Interviewer: The target is a DUF2147 domain-containing protein from Aurantimonadaceae.

Target sequence: MRRFLLSAALLAFASSSASAEEPILGKWRAPGGGIVEVTNCGGAYCATVVSGRHKGKTAGRMNGSEGTYEGTVTDPRDDRSYSGRAAVDGDVLKLKGCALKVLCKTQTWTRA

Starting minibinder sequence: DEMYRSFLYLYRRANPQQRRVLTSVYRILRENAERARPRKARRIRAFAREVFAEFKELIDDDDDDDELNEAEIAAFLRARIAAMP

Here is the predicted structure of the unmutated complex.
């Protein structure tokens, strides 16, 4: 009777909660109604427009972890790039982009 | 006077917070251009065109709030002007 093996199986359930992937990943709806998909791209997070009139355009590249990210945001309407920060809280992504480092605007994206 | 016309065009379109910051920005750029030697004054005016173009994009964007820190912007402008040859 080897009931001690059940204790070892319980330790296997203490395995890391790897189901919590990076919160920035997935599809997001931007204020204009376009959908942007964020995927892992060589250790960074690359954003691509996947619906609407700008489909196929790059929308940014970010680095970071656990809901806080920094990098470059590209406006697909005119292909201008900005210094950007993203903060993800559940189904909300707050995106901040700055021209000249100090002229900043924010957008709120919702998980699609 | 290009600088003044650009400022006025943006001021009429701006909200109250944007107007306060824009006025501060305009004063800094104008005063420094007036005090500078001709070559530096031309560089300051070129920089002012860039600043006002970015301010226009911020004012015209109706999707989100802006984050404008007047003191931080003023410090940035003064540092950038001071670095001009």

Designer: Every structure and every effect on binding here comes from a model's predictions, with nothing measured.

Interviewer: The first round makes the binder edit E57R, in helix 3. What happens?

Designer: It is predicted to bind better and becomes the working design. E57 sits near the target's D78, putting two negative charges together. Arginine removes that pairing and rests against the target's R80. Those two also share a charge, so I infer that the relief and the added packing outweigh the new repulsion.

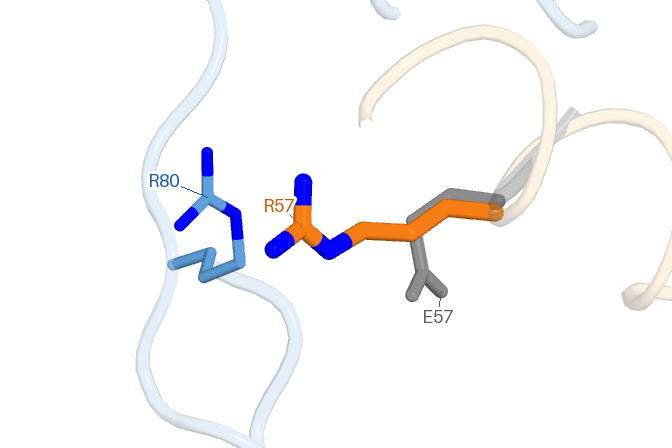
E57R beside target R80, with the old side chain in gray, the new one in orange and target residues in blue. Throughout, dashed lines are the polar contacts of just the one model drawn; the description keeps to bonds found in a majority of the models.

Interviewer: What about E50M, in the same helix?

Designer: Predicted binding is about the same, so E50 stays. Glutamate lies against the target's L100, whereas methionine only grazes it. A more hydrophobic side chain probably offers little when it makes so little contact.

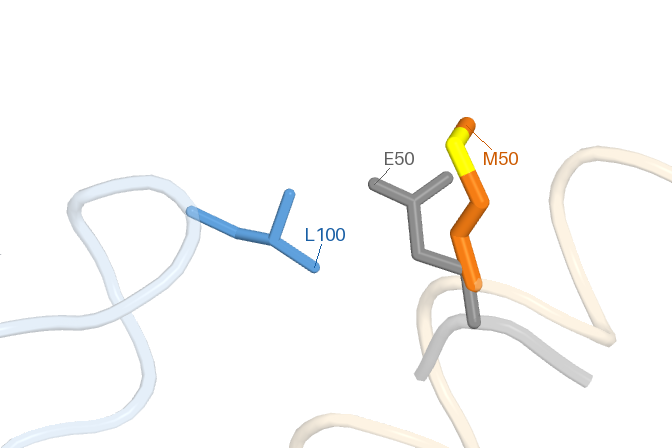
E50M with target L100.

Interviewer: How does D64G fare, in the loop before strand 1?

Designer: It outperforms the working design in silico and is kept. The aspartate forms a salt bridge with target K105 and a hydrogen bond to Q107. Glycine gives these up, but its backbone hydrogen-bonds to K105, as the backbones of binder L58 and D61 now do. Binder D66 also gains a salt bridge to that lysine, while D61 loses one. Glycine's flexibility may let the loop settle around K105.

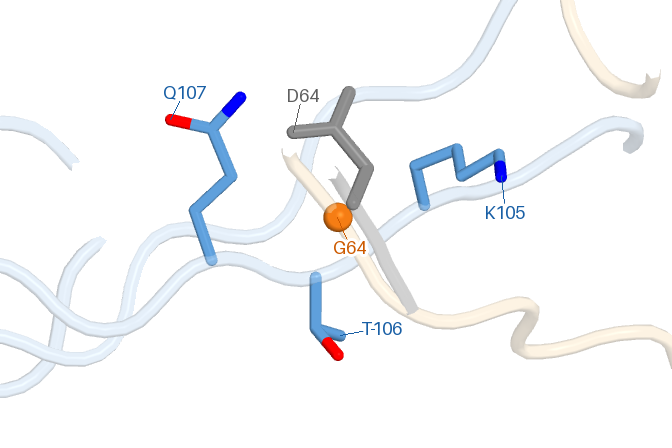
D64G with target K105, T106 and Q107.

Interviewer: And D66F, in strand 1?

Designer: That edit is predicted to diminish binding, so D66 remains. Phenylalanine touches target K105 but cannot replace the aspartate's salt bridge. Binder D63 picks up a bridge to K105, while D61 ends up near the target's negative D75. The lost charge pair and that possible repulsion could both contribute.

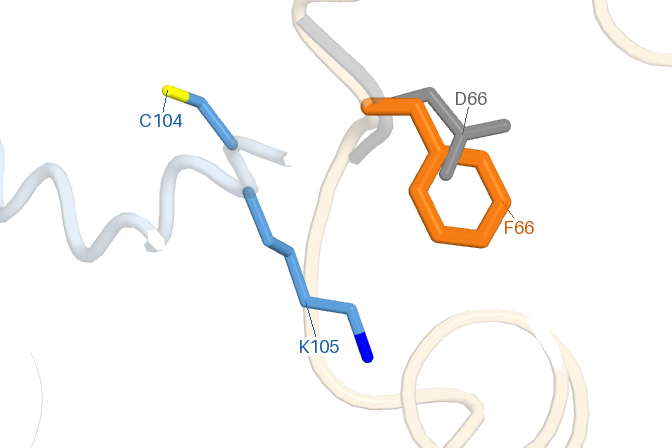
D66F with target C104 and K105.

Interviewer: The next round tries F76E, in helix 4.

Designer: By the model, this variant is less likely to bind, and it is dropped. F76 covers the target's hydrophobic L100 and V102, while glutamate reaches only V102. The binder also shifts, losing the backbone hydrogen bonds from its L58 and D61 to target K105. The ring seems to help position the wider interface.

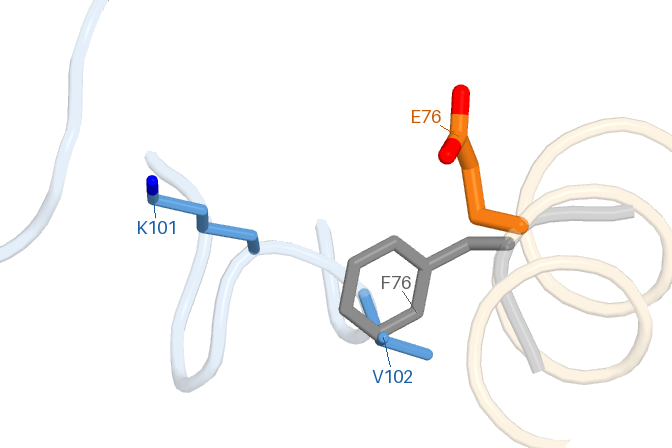
F76E with target K101 and V102, the old binder overlaid on the new pose.

Interviewer: What does I73E do in that helix?

Designer: It underperforms by a wide margin in silico, so I73 is retained. Isoleucine nestles against target V102 and L103. With glutamate, the model cannot place the binder with confidence, leaving no new contacts to interpret. A plausible cause is the cost of burying a charge against nonpolar side chains.

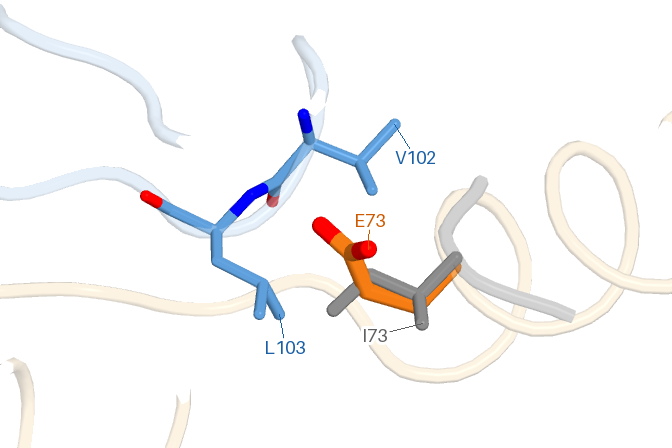
I73E with target V102 and L103, the variant overlaid on the earlier design's pose.

Interviewer: Back in helix 3, how does L58R compare?

Designer: It is predicted to bind worse and is set aside. Like leucine, arginine contacts target L103 and K105 and makes the backbone hydrogen bond to K105. It even adds a hydrogen bond to the backbone of L103. However, the salt bridge to K105 passes from binder D66 to D63, and binder D61 sits near target D75. A positive charge beside that lysine may unsettle the surrounding arrangement.

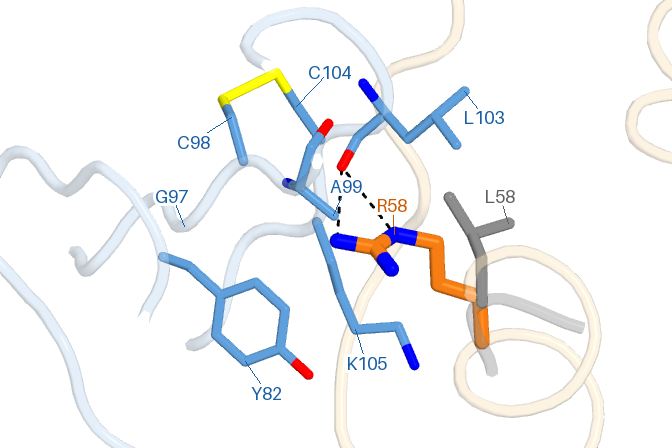
L58R amid target residues including Y82, L103, C104 and K105.

Interviewer: What comes of R57H?

Designer: The two perform about equally in silico, and R57 stays. In this comparison arginine forms a salt bridge with target D78 while lying against the positive R80. Histidine keeps the R80 contact without either charge interaction, so the loss and the relief may cancel. Both avoid the original glutamate's negative charge.

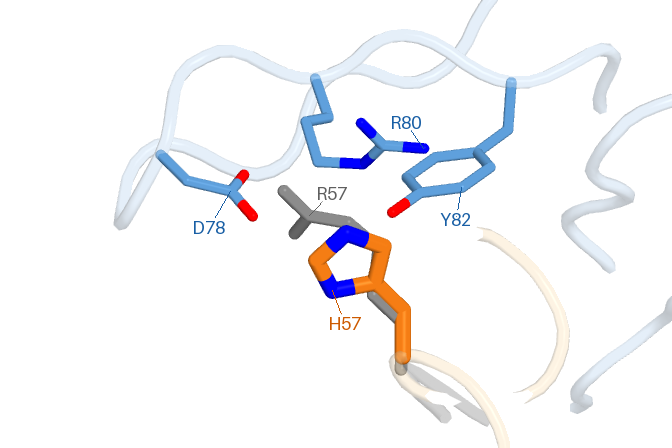
R57H with target D78, R80 and Y82.

Interviewer: And L58W?

Designer: It is about as likely to bind, by the model, so the working design keeps leucine. Tryptophan preserves the contacts with target L103 and K105 and adds a hydrogen bond to the backbone of C104. Elsewhere, binder D66 gains hydrogen bonds to target T106, but binder D65 loses its backbone pairing there, and the salt bridges from binder D63 and D66 disappear. There appears to be room for a large neutral residue, with no net benefit.

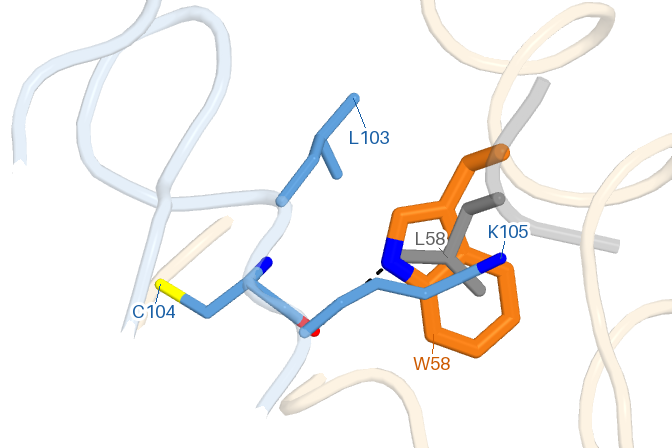
L58W with target L103, C104 and K105.

Interviewer: This round brings R49L, also in helix 3.

Designer: Predicted binding is essentially unchanged, and R49 remains. Neither side chain makes a consistent contact with the target. The neighbouring binder residue E50 loses touch with target L100, at no apparent cost.

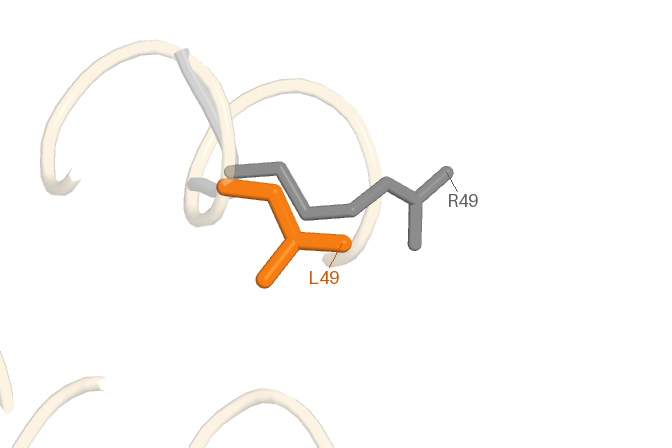
R49L, with no target residue near enough to be drawn.

Interviewer: What is the result of E67D, in strand 1?

Designer: It is predicted to boost binding and joins the working design. Both residues form a salt bridge with target K96, pair backbone to backbone with C104, and touch C104 and T106. The contacts therefore don't explain the gain. Aspartate is one carbon shorter and might hold the same interactions with less freedom to lose, but that is conjecture.

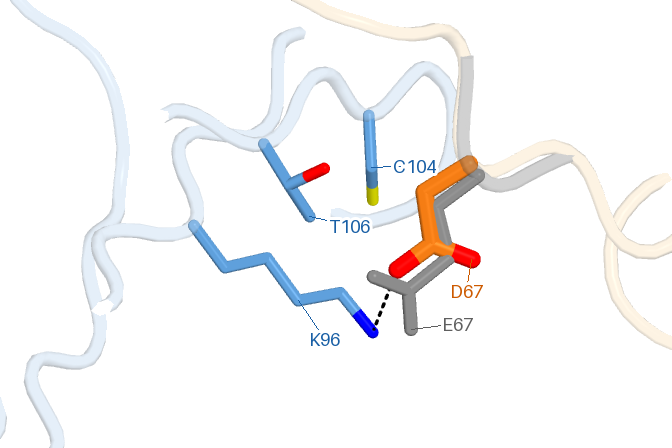
E67D with target K96, C104 and T106.

Interviewer: How about D67R at that same position?

Designer: The variant is predicted to bind far worse, so aspartate stays. Arginine holds no stable contact with the target, losing both the K96 salt bridge and the backbone pairing with C104. Binder L58 and G64 also lose their hydrogen bonds to target K105. Repulsion from K96 may push this part of the strand away and disturb the loop before it.

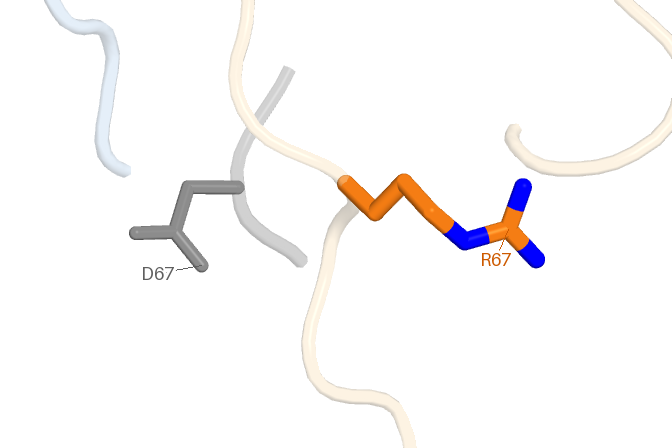
D67R, with the old binder overlaid on the new pose and no target residue near enough to be drawn.

Interviewer: Where does F55I, in helix 3, come out?

Designer: Roughly level with the working design in silico, so F55 is kept. Both side chains lean on target L103, which suggests that this contact doesn't require an aromatic ring.

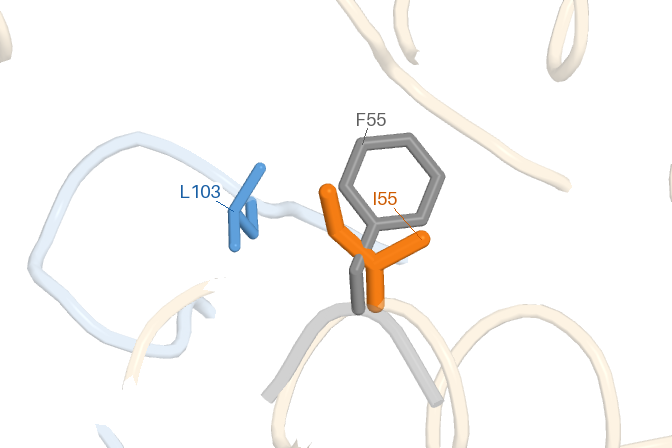
F55I with target L103.

Interviewer: What about D65Q, in strand 1?

Designer: The model predicts similar binding, and D65 remains. Glutamine preserves the backbone pairing with target T106 and adds another hydrogen bond to it, while binder G64 loses its bond to target K105. This position works through its main chain, which probably explains why its charge can go.

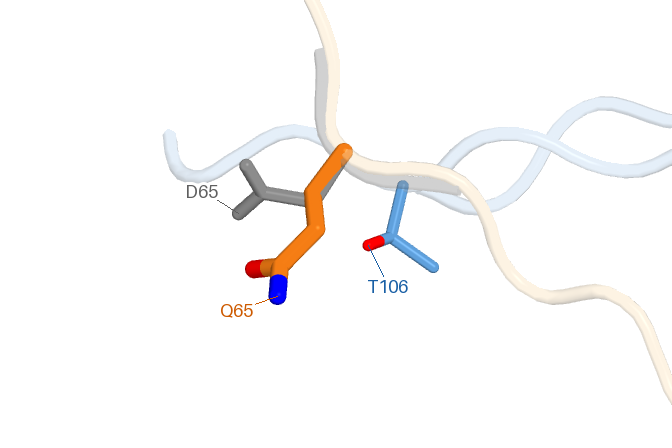
D65Q with target T106.

Interviewer: How does I73V fare, in helix 4?

Designer: It neither outperforms nor underperforms in silico, so isoleucine stays. Valine is smaller but still reaches target V102 and L103. Set beside the glutamate variant, this suggests that nonpolar character matters more here than exact size.

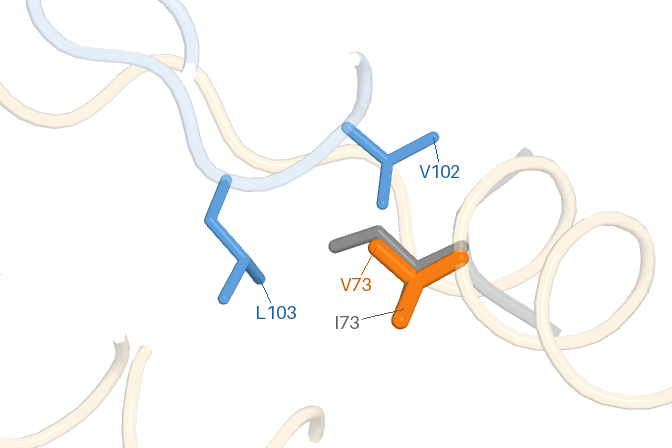
I73V with target V102 and L103.

Interviewer: And F55M?

Designer: Expected binding holds about steady, and the edit is not carried forward. Methionine meets target L103 as phenylalanine and isoleucine do, so this spot seems to accept quite different hydrophobic shapes.

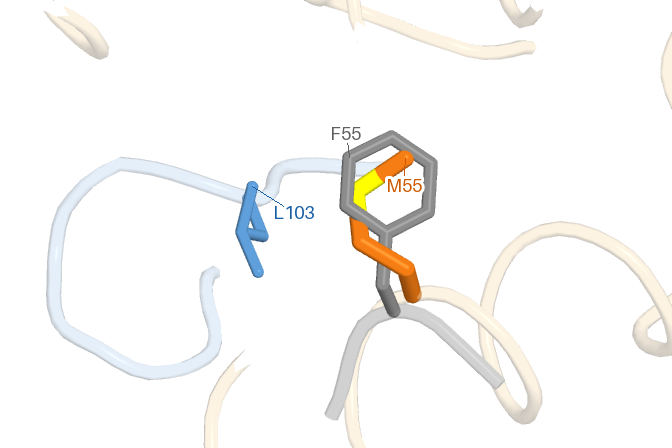
F55M with target L103.

Interviewer: Which design stands highest overall?

Designer: The one carrying E57R, D64G and E67D. It is predicted to bind far better than the starting design, and its interface is modelled with confidence.

Final sequence: DEMYRSFLYLYRRANPQQRRVLTSVYRILRENAERARPRKARRIRAFAREVFAEFKRLIDDDDGDDDLNEAEIAAFLRARIAAMP

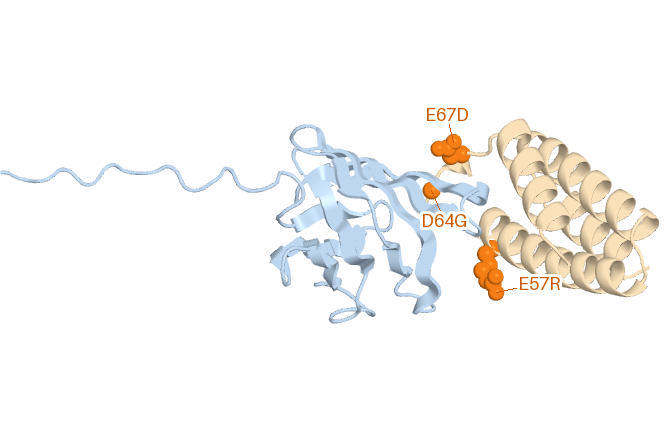
The whole final complex, with the target in pale blue, the binder in pale orange and the side chains that differ from the start as orange spheres.

Interviewer: So what does this target want from a binder?

Designer: The predictions favor a hydrophobic face over the target's L100, V102 and L103, supplied by binder V51, F55, L58, L68, I73 and F76. There is some freedom of shape: position 55 accepts isoleucine or methionine, 58 accepts tryptophan, and 73 accepts valine, though none of these improves predicted binding.

They also favor a short binder strand whose backbone pairs with the target's, position 65 with T106 and position 67 with C104. Acidic side chains at binder positions 66 and 67 meet target K105 and K96, with aspartate preferred over glutamate at 67. Just before the strand, glycine is favored over aspartate at 64, apparently helping backbone groups gather around K105.

Around this core, binder E54 forms a modelled salt bridge with target R80, and binder D61 and D63 pair with target R77, although no edit tests those positions directly. At binder position 57, near target D78, the predictions prefer arginine to glutamate, and histidine does about as well as arginine.

The edits to avoid, by the model, are those that put charge into the hydrophobic face, as glutamate does at 73 or 76 and arginine at 58, and those that remove the acids facing the target's lysines, especially a charge reversal at 67.